The target is a ParE-like toxin domain protein of the type II toxin–antitoxin family, from Methanomicrobia: MIFSRTTMFELKFHPAVKKDLKKIGKSVAREIKDKHFRNIKENPSTSENLSHMFKGLKSYHFKSGTVEYRIIHEIYECENIVIVLLIGKRENLYSKLKRRID

The starting binder is a 120-residue nanobody: QVQLQESGGGLVQPGGSLRLSCAASGFTSRRQVLSWVRQAPGEGREWVSSILRFVDDAYYADSVKGRFTIARDNVKNTLYLLMDSLKSDDTAVYYCARNRGLRTLAGQSWGQGTQVTVSS

The predicted pose of the binder on its target:
Amino acid sequence: MIFSRTTMFELKFHPAVKKDLKKIGKSVAREIKDKHFRNIKENPSTSENLSHMFKGLKSYHFKSGTVEYRIIHEIYECENIVIVLLIGKRENLYSKLKRRID
Amino acid sequence: QVQLQESGGGLVQPGGSLRLSCAASGFTSRRQVLSWVRQAPGEGREWVSSILRFVDDAYYADSVKGRFTIARDNVKNTLYLLMDSLKSDDTAVYYCARNRGLRTLAGQSWGQGTQVTVSS
């Protein structure tokens, strides 16, 4: 069943995401906080589905300059919560994610 | 697979307290939500409380807010429900469950349950 939403989702963060944001750098971290977290909060279901061992997780894609980034998250629809699990560049994403959630 | 076994129930007077335990055999996946549900005689199952694993956020049914506390011990693989200010309406068999959502009865795995009886 699909319900109309009148409020944005609340974001919550895996403890390691603070370090993810530091590694990315101030400029991209600000872009994430000002734009991409808002986009996820408004409509997290439009992020790309992950498959195989990561089934049930979502990947929000964006590009800053020439670099491609991913924000991996999990939606708790009934609770109106999205948990952000991992933020990073496209490279080596699967190995980082496996360590993060296993 | 995770196996769930509840314990700690008993007979208690109104206003009393109990601590329920749920032992999980095997390693709980980091993605699982752990919950307490209850079933009073002749009624359907009612969601009571859930705890998220990554952020340790806890959620409660309105009927138990402020009286019940859910807690998780990852070292012992044990889920707890601390129940204070118990009322006769809390009489039920309490089950722990695992699922992928909060506030939901769908897709849950159940233990055998533990009886809580609140009577004067």

The site spans target strands bearing the hydrophobic Y76, I81, I83 and L85 and the charged K12 and E74, along with nearby loops, the helical E79 and the chain's last residues, I101 and D102. Numbering runs sequentially along each chain, with no antibody scheme.

Every structure and outcome here is computed, and none is measured. Each mutant is built on and compared with the template, the best design so far.

## Position 31

Binder R31, in CDR1, forms a salt bridge with target E74, hydrogen-bonds to the K55 backbone and rests against L57. Is binding impaired by R31S?

Not at all; it is predicted to be enhanced, and R31S enters the template. Serine makes no lasting contact, but binder R53 gains hydrogen bonds to the backbone of target I101 and D102, while binder R30 trades target D102 for M53. Removing the long arginine may let the loops settle more favorably.

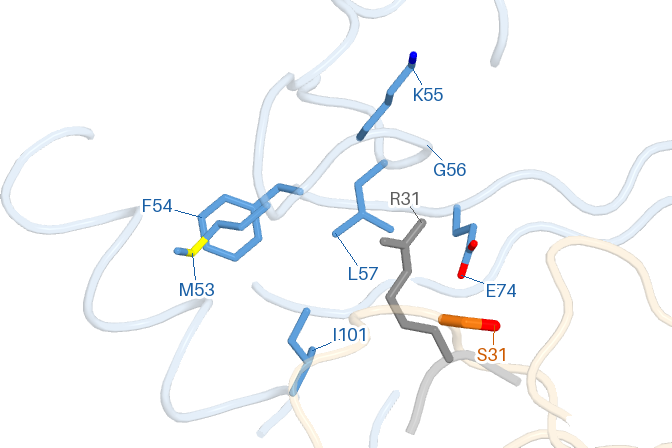
R31S near target K55, L57 and E74, with the old side chain gray, the new one orange and target residues blue. These views use one predicted model apiece and draw its polar contacts as dashes; only those that persist from model to model count as bonds in the text.

## Positions 52 and 101

Binder L52, in CDR2, lies against target Y76 and I83; G101, in CDR3, has no stable partner. Does L52F + G101R improve binding?

Yes, in the prediction, and both replacements are carried forward. F52 keeps leucine's partners and adds target I81, while R101 grazes target I75 and Y76. Binder V33 and L102 lose contact with Y76. The ring plausibly covers the hydrophobic patch more fully, though either replacement could supply the gain.

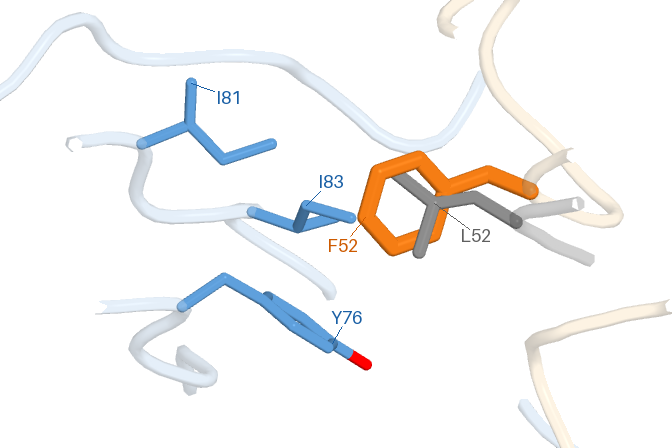
L52F beside target Y76, I81 and I83.

## Positions 28 and 101

Binder T28, in CDR1, just reaches target D102, and R101 lightly touches target I75 and Y76. Would you expect T28N + R101F to destabilise the complex?

Yes, it is predicted to be less stable. N28 hydrogen-bonds to the backbone of target I101, but F101 finds no regular partner. A rigid ring may suit this spot less than a flexible chain does, although the two effects are not separated.

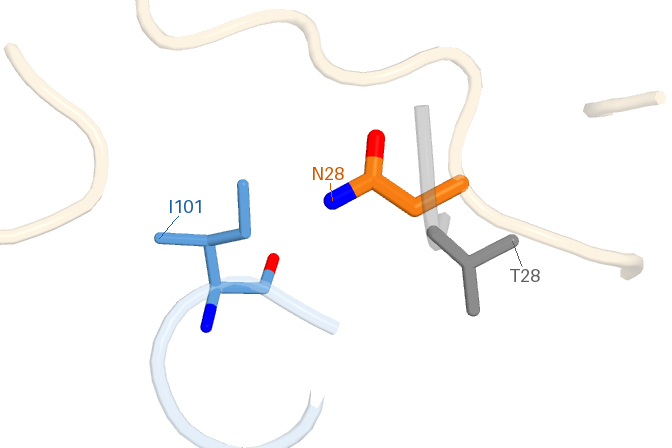
T28N near target I101, with the old binder laid onto the new pose.

## Positions 28 and 30

Binder R30, in CDR1, hydrogen-bonds to the backbone of target M53 and leans on I101, while T28 brushes target D102. What is the net effect of T28N + R30I?

No net effect on binding is predicted, so the template stays. N28 holds no contact this time, I30 nestles against target F54, L57 and I101, and binder R100 gains a hydrogen bond to the target's K55 backbone. These gains may offset the loss of arginine's bond.

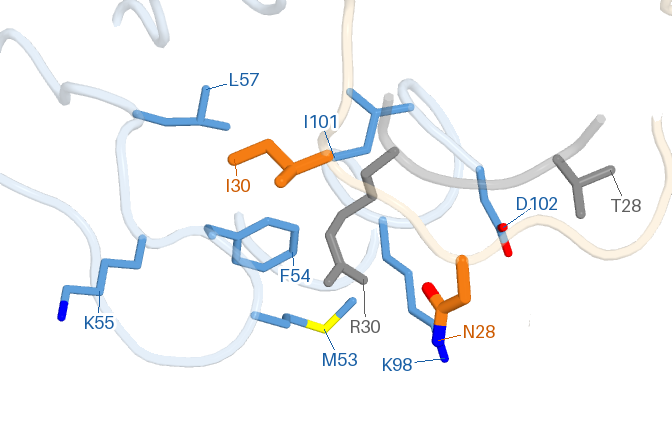
T28N + R30I amid target M53, F54, L57, I101 and D102.

## Positions 54 and 55

In CDR2, binder F54 sits against target H14, and V55 against target I83. Can you say whether F54E + V55L raises binding?

It doesn't; predicted binding falls sharply. The mutant cannot be placed reliably on the target, so no contacts explain the loss. Burying a charge where a ring sat could be costly, but the differently branched leucine may also contribute.

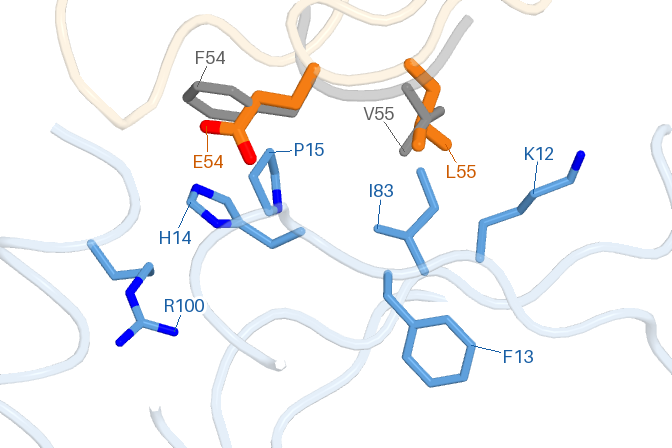
F54E + V55L near target H14 and I83, with the mutant laid onto the earlier design's pose.

## Positions 53 and 100

Binder R53, in CDR2, hydrogen-bonds to the backbone of target D102, while binder R100, in CDR3, skims target K55, E74 and Y76. Is binding impaired by R53I + R100G?

Yes, severely in the prediction, and no dependable bound arrangement emerges. Isoleucine's side chain cannot hydrogen-bond to the target's end, and glycine may loosen CDR3; either could be responsible.

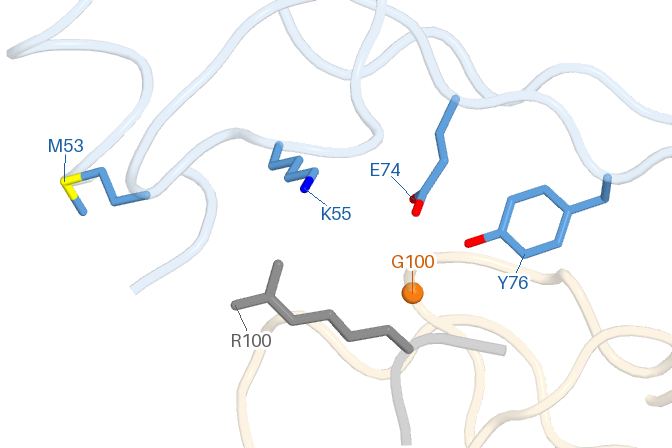
R100G near target M53, K55, E74 and Y76.

## Positions 52 and 59

Binder F52 covers target Y76, I81 and I83, and Y59, also in CDR2, rests on target E79. Does F52W + Y59D improve binding?

No, it makes modelled binding much worse and leaves the binder's placement uncertain. Tryptophan may be too large for the patch, and aspartate may be repelled by E79.

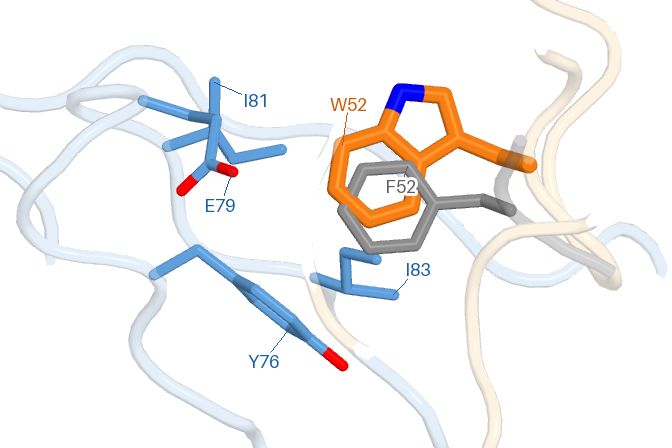
F52W beside target Y76, E79, I81 and I83.

## Position 32

Binder Q32, in CDR1, makes only glancing contact with target E74, Y76 and L85. Would you expect Q32Y to destabilise the complex?

Yes, strong destabilisation is predicted. Tyrosine does lie against target L57, E74 and I101, so the contacts alone do not explain the result. Its bulk may keep the surrounding loops from seating well.

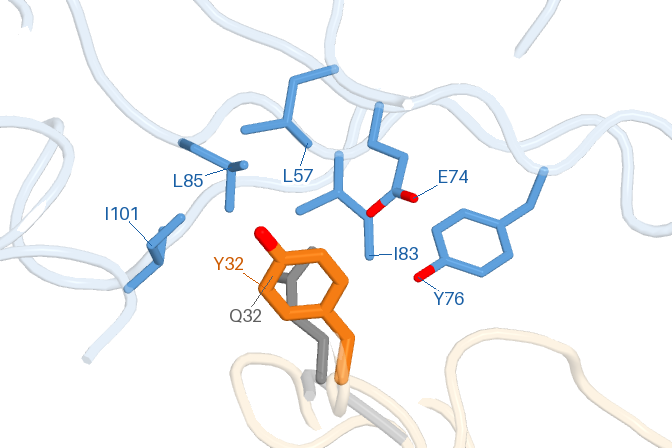
Q32Y among target L57, E74, Y76, L85 and I101.

## Positions 30 and 100

Binder R30 engages target I101 and the M53 backbone, while binder R100 grazes target K55, E74 and Y76. What is the net effect of altering the template to R30W + R100W?

A net loss in predicted binding. W30 lies against target I101 and D102 without the bond to M53, and W100 has no persistent contact. The rings probably repay too little for their bulk and for removing positive charge near acidic target residues.

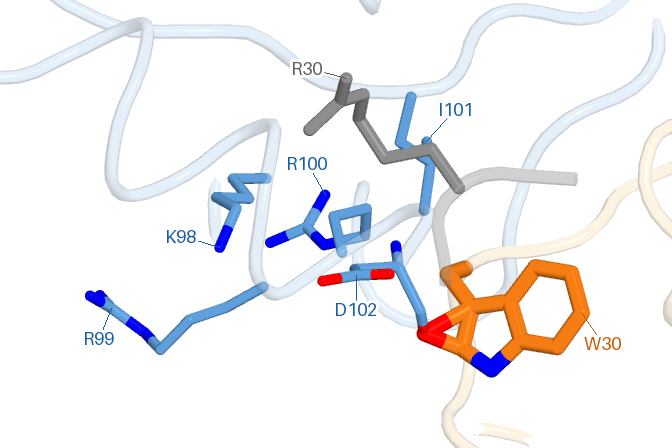
R30W near target I101 and D102, with the old binder laid onto the new pose.

## Positions 30 and 54

Binder F54 touches target H14, and R30 meets target M53 and I101. Can you say whether R30M + F54A raises binding?

It doesn't; computed binding drops steeply. M30 forms a backbone-to-backbone hydrogen bond with target I101, and A54 still touches H14. A methyl group buries much less surface than a ring, which may matter, though methionine's share is unknown.

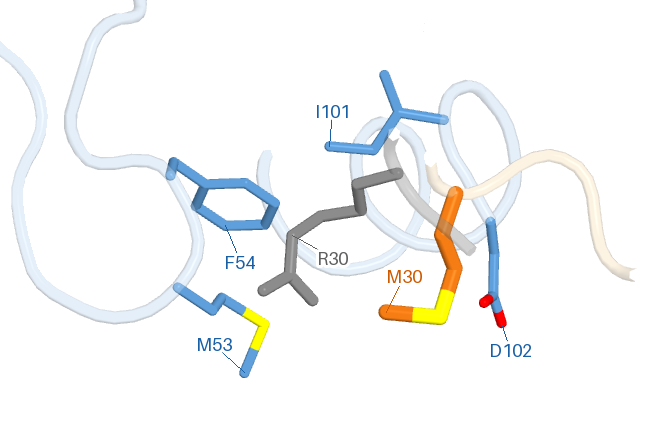
R30M near target M53, F54, I101 and D102.

## Positions 29 and 59

Binder S29, in CDR1, scarcely reaches target I101, and Y59 lies along target E79. Is binding impaired by S29Y + Y59K?

Yes, it is predicted to suffer. Y29 meets target M53, F54 and I101, but K59 holds no partner. Binder R30 also loses target I101, and binder R103 loses a salt bridge to target E79. The new packing seems to come at the expense of more useful interactions.

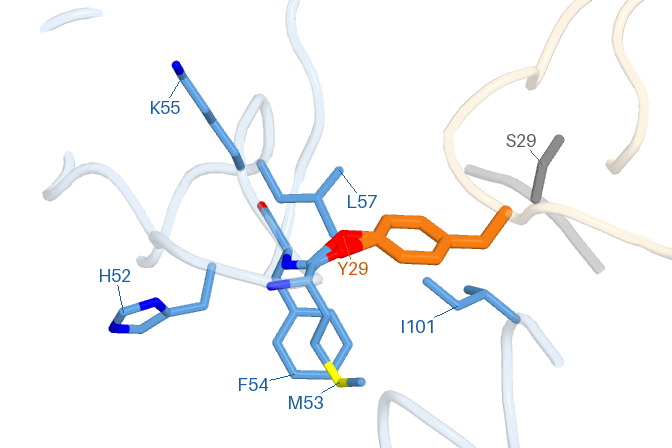
S29Y near target M53, F54 and I101, with the old binder laid onto the new pose.

## Positions 52 and 53

Binder F52 spans target Y76, I81 and I83, and its neighbour R53 bonds to the target's D102 backbone. Does F52L + R53S improve binding?

No, predicted binding is far worse, with no trustworthy geometry to inspect. Leucine presumably covers less of the patch, while serine is probably too short to reach the target's end.

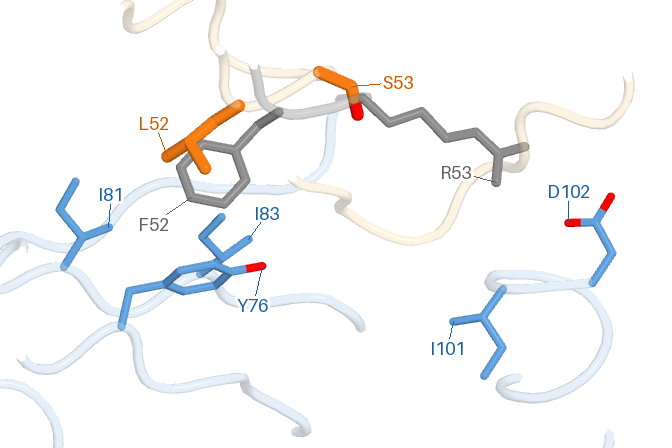
F52L + R53S with target Y76, I81, I83, I101 and D102.

## Positions 55 and 102

Binder V55 contacts target I83, and L102, in CDR3, contacts target E79. Would you expect V55I + L102P to destabilise the complex?

No, the complex is predicted to be stabilised, and both replacements join the template. The old contacts persist, with I55 adding target K12 and P102 adding target Y76. Isoleucine's extra carbon may reach the lysine's hydrocarbon stem, and proline may stiffen CDR3 in a useful shape. The credit cannot be divided between them.

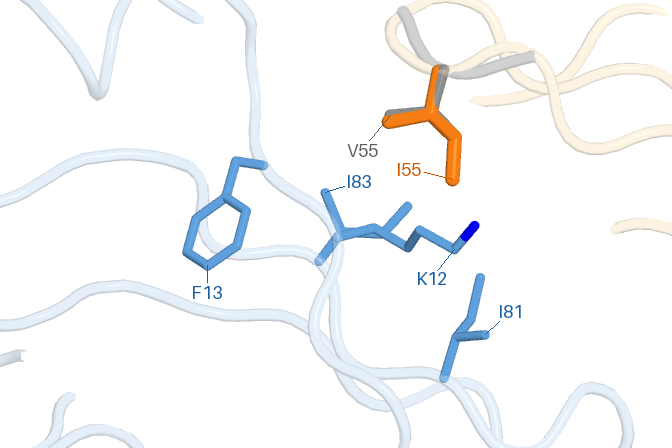
V55I beside target K12, F13, I81 and I83.

## Positions 54 and 55 revisited

Binder F54 now touches target H14 and I101, and I55 touches target K12 and I83. What is the net effect of F54Y + I55E?

A large net loss in modelled binding. Y54 keeps H14 but exchanges I101 for target P15; E55 keeps K12 and hydrogen-bonds to the target's F13 backbone but leaves I83. Binder R100 gains a salt bridge to target E74, while R53 loses its bond to target I101. The new polar contacts apparently cannot make up for the lost hydrophobic packing and backbone bond.

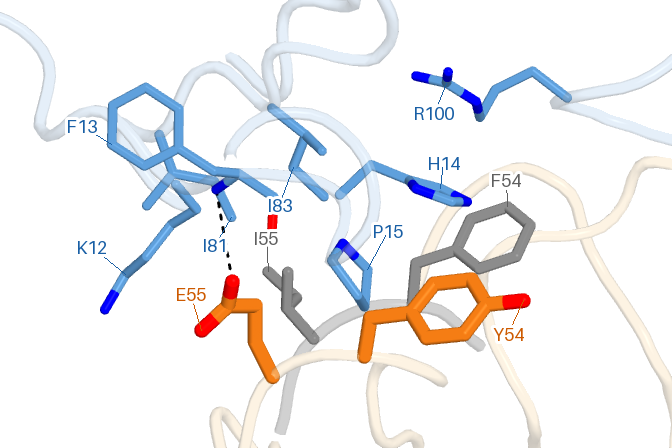
F54Y + I55E near target K12, F13, H14, P15 and I83.

## Positions 57 and 59

Binder D57, in CDR2, forms a salt bridge with target K12, and Y59 leans on target E79. Can you say whether D57G + Y59R raises binding?

It doesn't; it greatly lowers predicted binding. G57 loses touch with the target, and R59 lies against E79 without forming a salt bridge. Binder R30 gains a hydrogen bond to the target's M53 backbone, and binder R100 pairs with target E74. Losing the charge pair with K12 plausibly outweighs these gains, though losing tyrosine may also count.

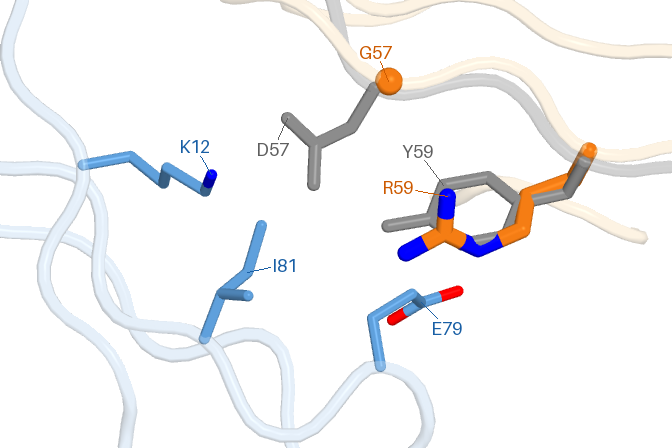
D57G + Y59R with target K12, E79 and I81.

## Positions 57 and 103

Binder D57 pairs with target K12, while R103, in CDR3, both lies against target E79 and forms a salt bridge with it. Is binding impaired by D57F + R103K?

Yes, heavily, according to the prediction. F57 rests on target K12 and I81, and K103 only brushes E79. Both salt bridges disappear, a likely cause of the loss, even though lysine keeps the positive charge.

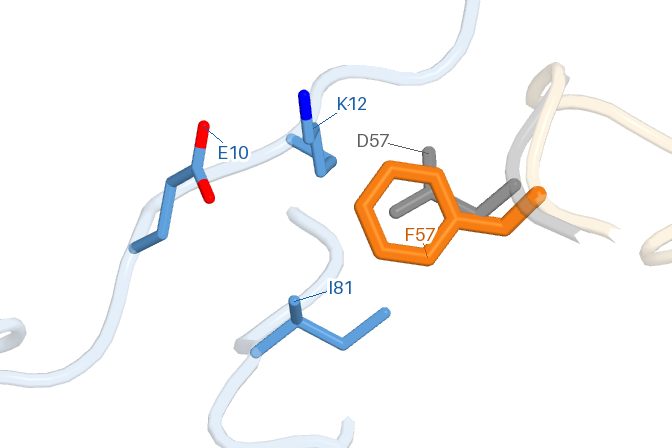
D57F near target E10, K12 and I81.

## Positions 32 and 101

Binder Q32 skims target E74, Y76, L85 and I101. Binder R101 now hydrogen-bonds to the backbone of target I75 and lies on Y76. Does Q32L + R101L improve binding?

No, it is predicted to be roughly neutral, and the template is kept. L32 meets target L85, L101 retains Y76 without the hydrogen bond, and binder R30 gains contact with target M53. Modest hydrophobic gains may balance the missing bond.

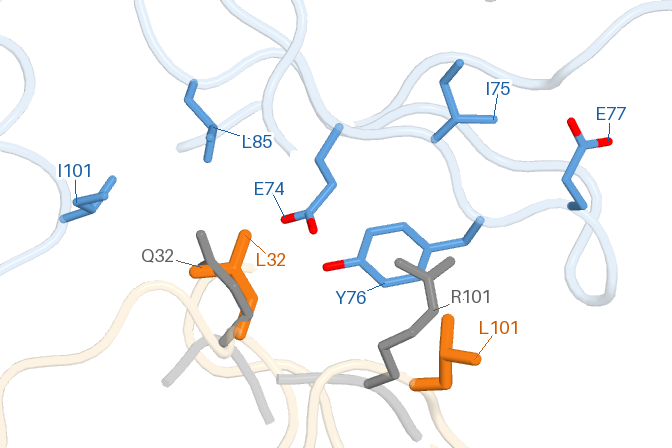
Q32L + R101L near target I75, Y76 and L85.

## Positions 53 and 101

Binder R53 hydrogen-bonds to the backbone of target I101 and D102, while binder R101 holds target I75 and Y76. Would you expect R53F + R101K to destabilise the complex?

Yes, the modelled complex is less stable. F53 has no lasting contact and K101 only grazes Y76. Target I101 gains contact with binder S29 but loses binder F54. Neither new side chain reproduces arginine's backbone bonds, which probably underlies the decline.

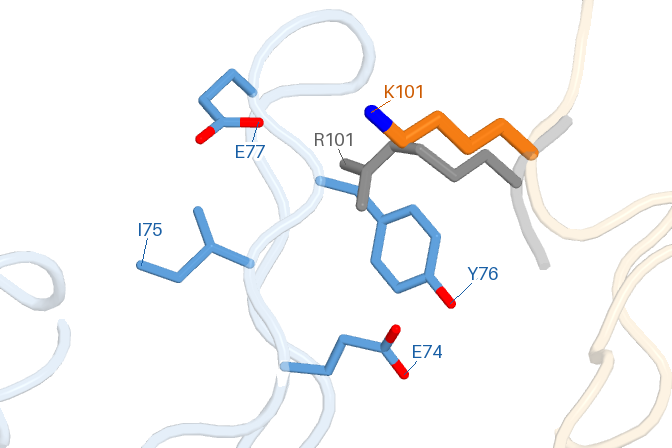
R101K beside target E74, I75, Y76 and E77.

## Position 103

Binder R103 holds target E79 through both packing and a salt bridge. What is the net effect of R103Y?

A net loss in predicted binding. Tyrosine still lies against E79 but cannot pair with its charge. Because this replacement comes alone, it suggests more directly that the salt bridge matters.

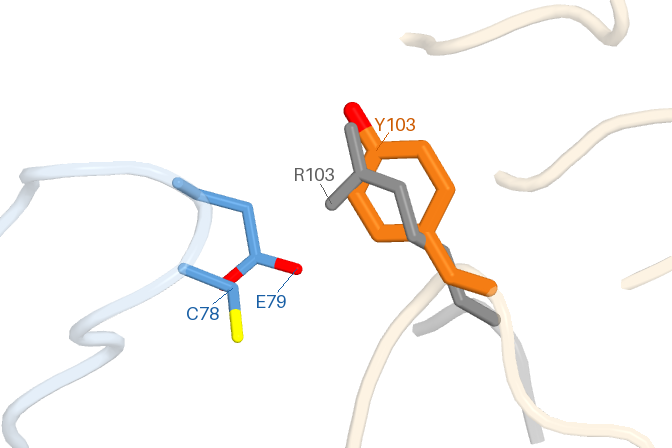
R103Y beside target C78 and E79.

## What the target wants

The best design is R31S + L52F + V55I + G101R + L102P: QVQLQESGGGLVQPGGSLRLSCAASGFTSRSQVLSWVRQAPGEGREWVSSIFRFIDDAYYADSVKGRFTIARDNVKNTLYLLMDSLKSDDTAVYYCARNRRPRTLAGQSWGQGTQVTVSS

It is predicted to bind far better than the starting nanobody, with moderate confidence in the modelled interface.

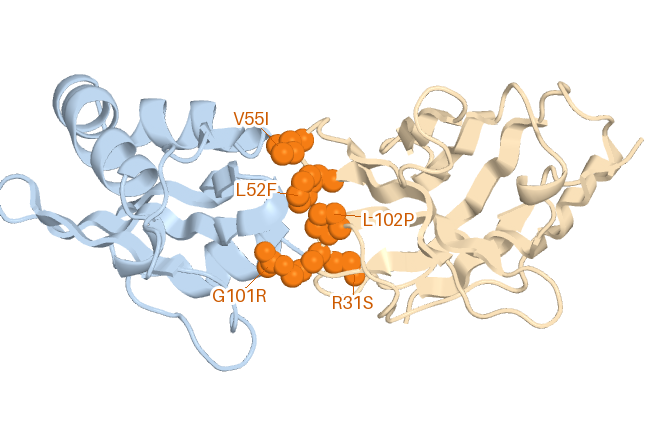
The whole final complex, with the target pale blue, the binder pale orange and side chains that differ from the start as orange spheres.

The predictions favor a hydrophobic centre in CDR2: binder F52 over target Y76, I81 and I83, binder F54 against target H14 and I101, and binder I55 against target K12 and I83. Binder Y59 adds a ring against target E79, and the compact P102 meets target Y76 and E79.

Around that centre, they favor well-placed charged side chains: binder R53 for the target's terminal backbone, D57 for target K12 and R103 for target E79. In the best design, binder R30 also pairs with target E74, and binder R100 and R101 bond to the backbone of target K55 and I75, respectively. Binder positions 30 and 101 allow some latitude, accepting isoleucine and leucine in neutral double mutants.

In CDR1, the predictions prefer serine to arginine at 31 and disfavor tyrosine at 32. Elsewhere they argue against glutamate at binder 54 or 55, shrinking binder F54, and giving up R53, D57, Y59 or R103, even where a new ring adds packing. Most of these preferences are inferred from paired replacements; only those at binder positions 31, 32 and 103 are tested alone.